Amino acid replacements in a nanobody modelled against a DUF2141 domain-containing protein

Target, a DUF2141 domain-containing protein from Bacteroidota: MKKISFILVFLLSFGIIAHSQSITFNITGIQKAIGRIHLGFFTNEKDYKIEKPTINKYISKKDLKNGKITVRFDDIPAGTYGVCLLDDENENGKMDYSFFIPQEGFGFSNYYHKGMSKPKFDSFKFDLDSGVHKVVEIKIRYM

Starting nanobody (numbered sequentially along the chain): EVQLVESGGGLVQAGGSLRLSCVASGITLDSIFMAWYRQPPGNERDWVATIFLFMLFYADSVKGRFTVSRDNAKNTLYLQMNSLEPEDTATYYCWDGSSKIWGQGTLVTVSS

Here is the predicted structure of the unmutated complex.
């Protein structure tokens, strides 16, 4: 009884300091070590359709190995998300081309999209429940 | 038939604003990327702005003055043009990355 109560108090103290849920992204298919990865988090279909992400994360390519990067976030609130990825090789948000297809890679959480139209939010959404460690796969597609 | 139709062009004084619209028919405006281009009189067609997923890209000459956006419910791509300058005088075209189709263009004339 007393040992269980002491452990519970100690665990609650760590729970207050640490975020209880986390996401690990396994990002694959990265062609070049230049630029950075931009993750846009959408919480609903409406914000997705107007291209207004709620959370934006930027990932350095310093740890790129064999076209793969793994990254963990501990600061994402619990909720429903759909995550879009852009491989921003220019880092200044500038596209260097005339009217050609962009050279940037893109991807979606747990969903490899093959079409030219944006997928529906339901195709790549996932839940991040409180206290859960979620693993999300994103395979980058280049046009 | 798939069509893109631009509108909102016209004559405006320097420092003014215009909002261009590009309305799609025969397709839904949910392409991975769409763009605005412009063709000044006697010159080549130049890139202006792109929407690529959730990212917006601009030519240096328009950055801070122009804003591209999309309203999927209205099947419309927009270009808000503020602080217009005479060198912005051009025919403006929208381009759809999925269908690879151009609009017919809308003329913008900026007078000094």
């Amino acid at each position: 009884m007393k040992k269980i109560s002491f452990i519970l108090v100690f665990l609650l103290s760590f729970g207050i300091i640490a975020h209880s849920q986390s996401i690990t992204f396994n990002i694959t298919g990265i062609q070049k070590a230049i630029g950075r990865i931009h993750l846009g988090f959408f919480t609903n279909e409406k914000d997705y359709k107007i291209e207004k992400p709620t959370i934006n994360k930027y990932i350095s390519k310093k740890d790129l190995k064999n076209g793969k990067i793994t990254v963990r976030f501990d600061d994402i609130p619990a909720g429903t998300y759909g995550v879009c990825l852009l491989d921003d090789e220019n880092e200044n948000g500038k596209m260097d081309y005339s009217f050609f297809i962009p050279q940037e890679g893109f991807g979606f959480s747990n969903y490899y999209h093959k079409g030219m139209s944006k997928p529906k939010f339901d195709s790549f959404k996932f839940d991040l429940d409180s206290g859960v460690h979620k693993v999300v796969e994103i395979k980058i597609r280049y046009m | 038939e798939v069509q893109l139709v631009e509108s909102g062009g016209g004559l405006v004084q320097a420092g003014g604003s215009l909002r261009l619209s590009c309305v799609a028919s025969g397709i839904t405006l949910d392409s991975i990327f769409m763009a605005w281009y412009r063709q000044p009189p006697g010159n080549e067609r130049d890139w202006v702005a792109t929407i690529f997923l959730f990212m917006l890209f601009y030519a240096d000459s328009v950055k801070g003055r122009f804003t591209v956006s999309r309203d999927n419910a209205k099947n419309t791509l927009y270009l808000q043009m503020n602080s217009l300058e005479p060198e912005d005088t051009a025919t403006y075209y929208c381009w759809d990355g999925s269908s690879k189709i151009w609009g017919q263009g809308t003329l913008v004339t900026v007078s000094s």

All structures and binding effects described here were computed rather than measured.

1. Thr50Asp, Phe57Tyr, Ser98Ala and Ser99Arg together gave a better predicted binder than the starting nanobody. In CDR3, Ser99 had made no stable contact, whereas the longer Arg99 lay against target Met116 and hydrogen-bonded to target Ser117. Ala98 kept the contact with Met116. In CDR2, Asp50 lost the threonine's hydrogen bond to target Tyr97, and both it and Tyr57 made less contact than their predecessors. The arginine was thus a plausible, but not isolated, source of the gain. All four replacements entered the parent sequence.

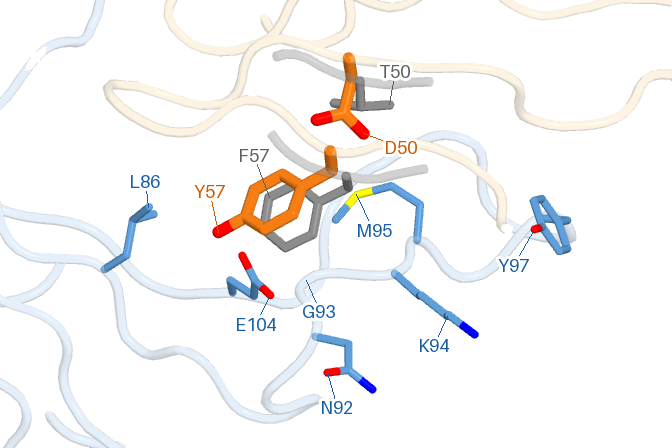
Phe57Tyr and Thr50Asp near target Leu86, Lys94, Met95 and Tyr97, with old side chains in gray, new ones in orange and target residues in blue. Throughout, dashed lines are the polar contacts of just the one model drawn; some don't hold up in repeat predictions, and the text doesn't count them.

2. With Asp50Pro, the modelled interface improved. The aspartate had only grazed target Met95, while the proline rested against it, and binder Phe33 exchanged its contact with target Met143 for one with Phe100. A compact nonpolar ring probably suited the methionine better than a carboxylate, which is costly to shield from water. Pro50 was carried forward.

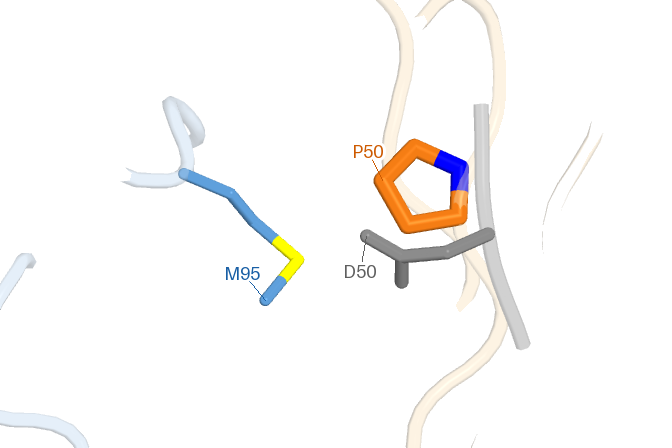
Asp50Pro beside target Met95.

3. Predicted affinity was higher when Asp30Gln was combined with Tyr57Gln. In CDR1, Gln30 gave up the aspartate's hydrogen bond to target Ser117 but kept the backbone pairing with Lys118. It also lay against target Lys49 and Lys118, hydrogen-bonding to the backbone of the former and to the latter. Gln57 extended the tyrosine's contacts with target Gly93 and Met95 to Lys94 and Tyr97, and hydrogen-bonded to the Met95 backbone. A flexible amide that can both donate and accept hydrogen bonds appeared to suit each site. This design became the parent sequence.

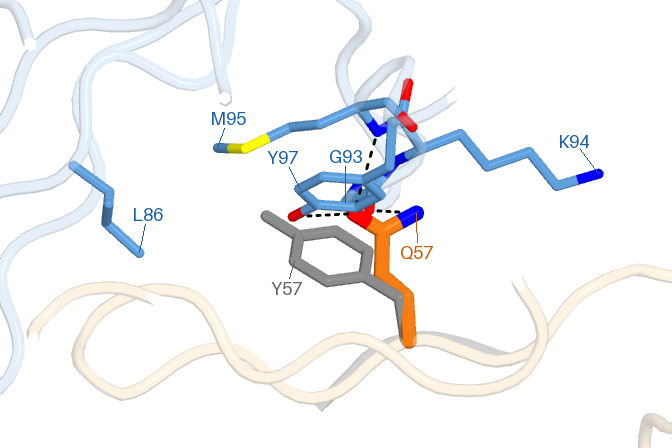
Tyr57Gln with target Leu86, Gly93, Lys94, Met95 and Tyr97.

4. The combination of Gln30Asp, Phe33Tyr, Met55Ala and Gln57Tyr was predicted to be deleterious. The reversions at positions 30 and 57 removed the hydrogen bonds that the glutamines had added. Tyr33 no longer touched target Phe100, and Ala55 scarcely reached target Leu86, where the methionine had covered Leu86, Gly93 and Met95. Any of these losses could have contributed, and the parent sequence was retained.

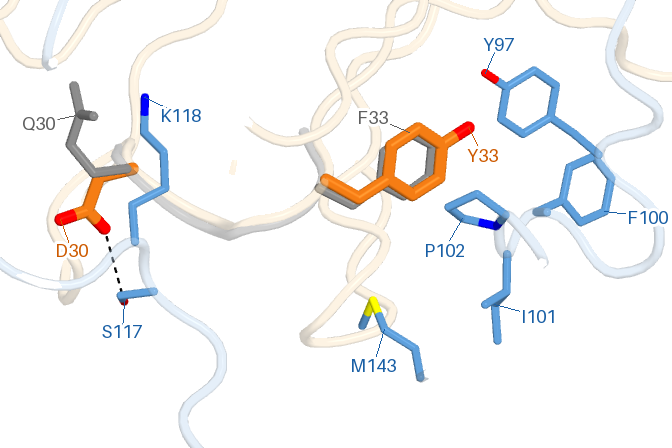
Phe33Tyr and Gln30Asp with target Tyr97, Phe100, Pro102, Ser117 and Lys118.

5. Pro50Thr produced a much poorer predicted binder. In the parent sequence the proline now lay against target Tyr97; the threonine touched Met95 instead. Elsewhere, binder Gln30 lost its contacts with target Lys49 and a hydrogen bond to Lys118. The local exchange did not readily explain so large an effect. Since proline had outperformed both aspartate and threonine, its rigidity may have helped to position CDR2, and it was kept.

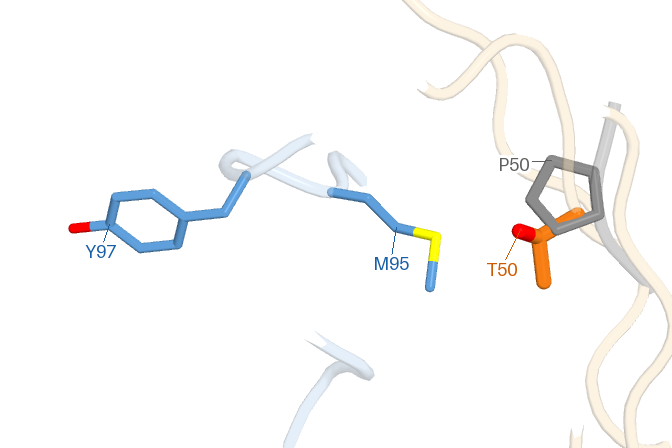
Pro50Thr between target Met95 and Tyr97.

6. Ala98Pro was predicted to be essentially neutral. Both residues contacted target Met116, suggesting that either small nonpolar side chain sufficed. Binder Ile32 gained a contact with target Met143, while binder Lys100 lost one with target Ile101. Ala98 remained in the parent sequence.

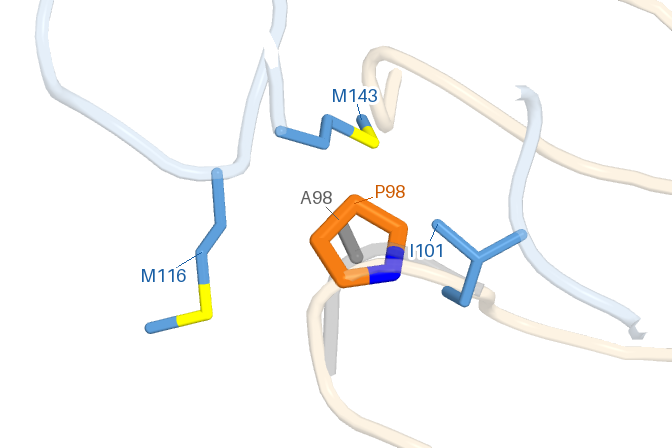
Ala98Pro near target Ile101, Met116 and Met143.

7. The modelled interface deteriorated sharply with Phe33His and Ile51Met. Phe33 had been surrounded by target Tyr97, Phe100 and Pro102, of which the smaller, more polar histidine retained only Pro102. Met51 lost the isoleucine's contact with target Glu51, and binder Tyr37 separated from target Phe100. Weaker packing against this aromatic loop was a likely factor, although the replacements were not tested separately. Neither was adopted.

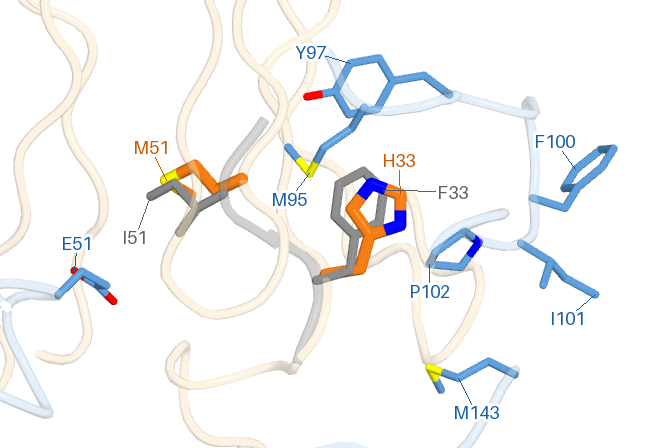
Phe33His and Ile51Met with target Glu51, Tyr97, Phe100 and Pro102.

8. Gln30Glu together with Gln57Phe left predicted affinity far lower. Glu30 formed a salt bridge with target Lys49 but, lacking a side-chain donor, lost the hydrogen bond to its backbone; the side-chain bond to Lys118 also disappeared. Phe57 touched only target Met95 and could not hydrogen-bond to it. Binder Asn72 and Trp95 also lost hydrogen bonds to the target backbone. The new charge pair apparently did not offset these losses, and both glutamines were retained.

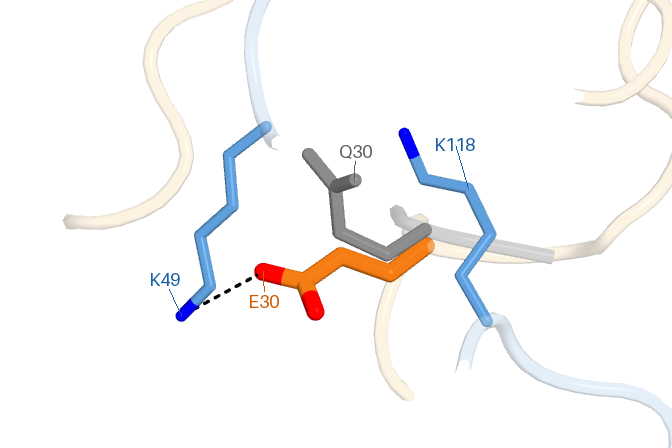
Gln30Glu with target Lys49 and Lys118.

9. Phe54Asp was predicted to be strongly deleterious, and no reliable bound arrangement was obtained. In the parent sequence, this CDR2 ring occupied a site formed by target His38, Gly40, Phe42, Cys84 and Leu86, all on strands, together with Glu51. An aspartate would presumably leave much of this largely nonpolar site empty and bring a negative charge close to the glutamate. It was not carried forward.

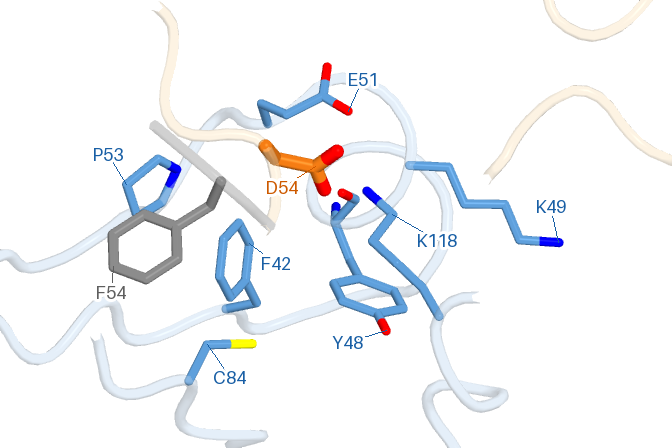
Phe54Asp, overlaid on the pose of the parent sequence, near target Phe42, Glu51, Pro53 and Cys84.

10. The design carrying Gln30Glu and Phe54Tyr was a far poorer predicted binder. Tyr54 preserved the ring's contacts and added hydrogen bonds to target His38 and to the backbones of His38 and Cys84. Glu30 again traded its side-chain hydrogen bonds for a salt bridge with target Lys49, and binder Leu53 parted from target Cys84. Burying a hydroxyl may have cost more than its bonds returned, but Glu30 was shared with design 8, so the tyrosine could not be assigned the loss. The parent sequence was unchanged.

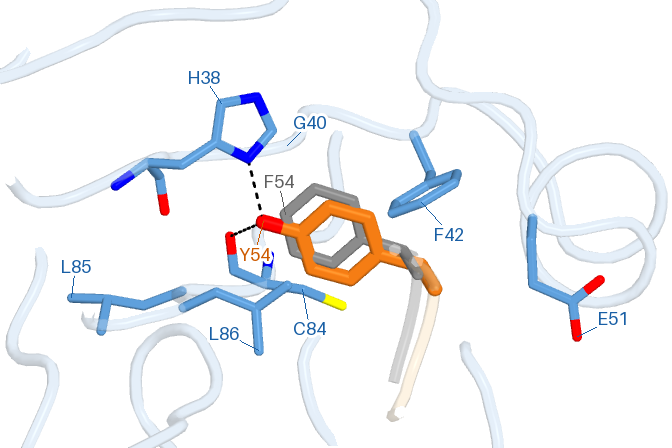
Phe54Tyr among target His38, Gly40, Phe42, Cys84 and Leu86.

11. Ile32Leu and Leu53Thr lowered predicted affinity greatly, leaving the placement of the nanobody uncertain. Ile32 had contacted target Phe106, Ser117 and Lys118 and paired with the Met116 backbone. Leu53 had lain against target Cys84, Leu86, Phe106, Phe108 and Lys118. A short, polar threonine probably could not fill this hydrophobic site, and the different branching of leucine at position 32 may have added to the mismatch. Both replacements were discarded.

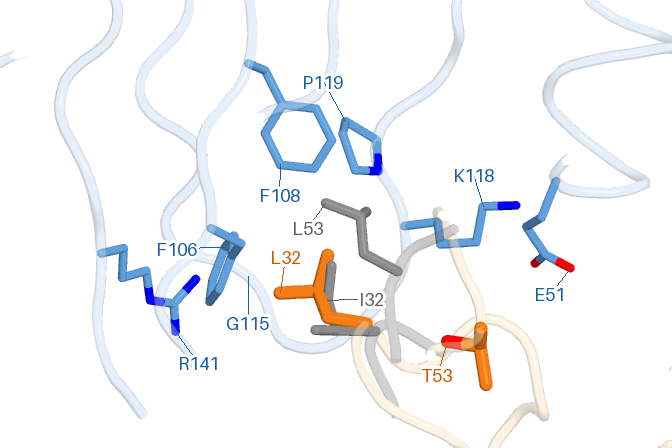
Ile32Leu and Leu53Thr near target Phe106, Phe108 and Lys118.

12. With Met55Leu and Trp95Val, the modelled interface neither improved nor deteriorated appreciably. Leu55 still covered target Leu86 and Met95, though not Gly93. Val95 lost the tryptophan's packing and backbone hydrogen bond with target Phe100, while binder Ser31 and Ile32 gained contacts with target Met116. The tryptophan's contacts were therefore either dispensable or compensated. The parent sequence was kept.

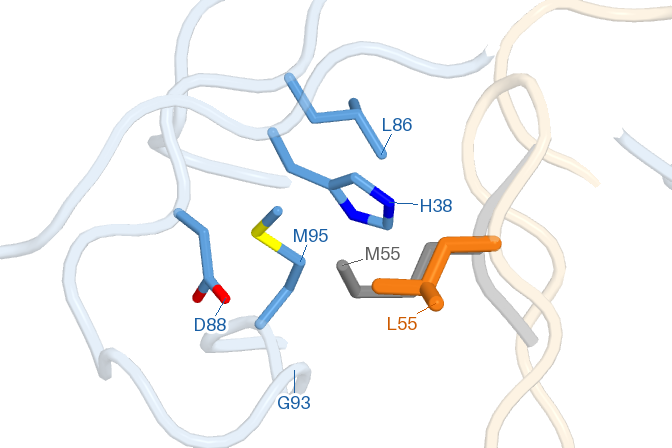
Met55Leu with target His38, Leu86, Gly93 and Met95.

13. Phe33Ser, Gln57Glu, Gly97Glu and Arg99Lys were jointly predicted to be highly deleterious, and the complex could not be modelled with confidence. Serine removed the ring that had met target Tyr97, Phe100 and Pro102, and Glu57 lacked the glutamine's amide donor. Glu97 introduced bulk and charge where glycine had just brushed target Phe100, Ile101 and Met143. Lys99 kept its charge but might not reproduce the arginine's bond to target Ser117. These possible causes could not be separated, and none of the replacements was retained.

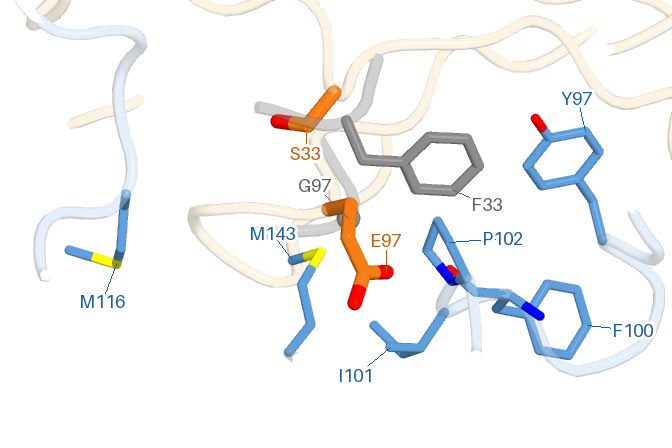
Phe33Ser and Gly97Glu, overlaid on the pose of the parent sequence, near target Tyr97, Phe100, Ile101, Pro102 and Met143.

14. On introduction of Ser31Asn, Ile51Leu, Phe52Leu and Ala98Thr, the modelled interface deteriorated severely. The nanobody shifted, Asn31, Leu52 and Thr98 made no persistent contacts, and Leu51 only skimmed target Glu51. Phe52 had spanned target Leu86, Met95, Tyr97, Pro102, Glu104 and Phe106, so loss of its broad ring was a plausible, though unproven, cause. The parent sequence stayed in place.

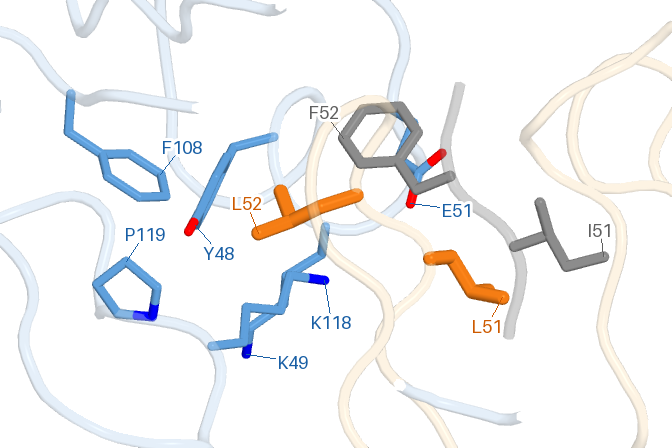
Phe52Leu and Ile51Leu, with the parent binder overlaid on the variant's pose, near target Lys49, Glu51, Phe108 and Lys118.

15. Predicted affinity was lower with Gln30Ser. The serine retained only the backbone pairing with target Lys118, and binder Asn72 also lost its hydrogen bond to the target Lys49 backbone. This isolated replacement supported a contribution from the glutamine side chain, serine apparently being too short to bridge the lysines. Gln30 was retained.

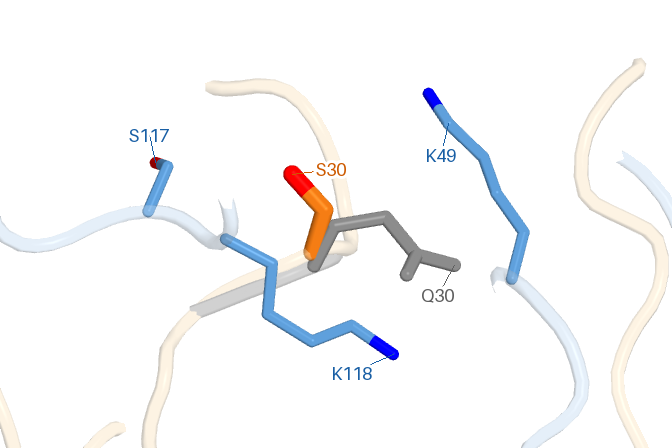
Gln30Ser with target Lys49, Ser117 and Lys118.

16. Phe54Trp gave a poorer predicted binder. The indole kept the phenylalanine's contacts and also reached target Pro53 and Leu85, but the adjacent binder Leu53 lost Cys84 and Leu86, and binder Asn72 lost its bond to the target Lys49 backbone. The larger ring may have been accommodated at its neighbor's expense. Phe54 was kept.

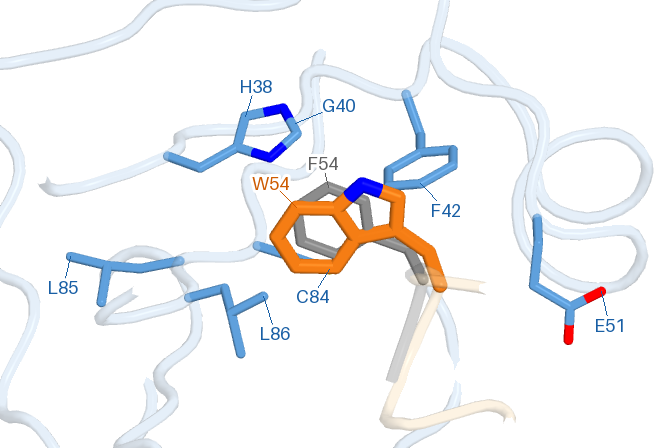
Phe54Trp among target His38, Gly40, Phe42, Cys84, Leu85 and Leu86.

Design 3 was the best overall and a far better predicted binder than the starting nanobody, with a confidently modelled interface. It carried Asp30Gln, Thr50Pro, Phe57Gln, Ser98Ala and Ser99Arg.

Final sequence: EVQLVESGGGLVQAGGSLRLSCVASGITLQSIFMAWYRQPPGNERDWVAPIFLFMLQYADSVKGRFTVSRDNAKNTLYLQMNSLEPEDTATYYCWDGARKIWGQGTLVTVSS

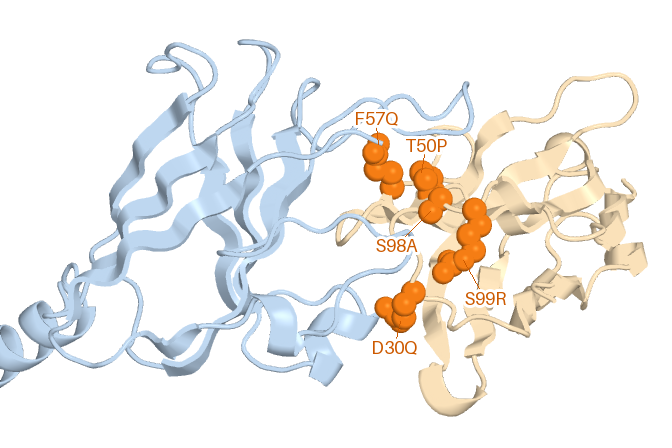
The final complex, with the target in pale blue, the nanobody in pale orange and side chains differing from the start as orange spheres.

The predictions favored a hydrophobic CDR2 core of Phe52, Leu53 and Phe54 against the target strands bearing Phe42, Cys84, Leu86 and Phe106. Phenylalanine suited position 54 better than charged aspartate or bulkier tryptophan, and Pro50 was preferred to aspartate or threonine. Around this core, the predictions favored glutamine at position 30, between target Lys49 and Lys118. Evidence from combined replacements also supported Ile32, Phe33 against the target's Tyr97 to Pro102 loop, Gln57 bonded to the Met95 backbone, and Arg99 beside target Met116 and Ser117. Position 98 accepted alanine or proline, and Leu55 was tolerated alongside Val95. The modelled outcomes argued against shrinking the nonpolar anchors or making them polar, against replacing the glutamines with acidic or aromatic residues, and against assuming that an extra salt bridge or hydrogen bond ensures a better design.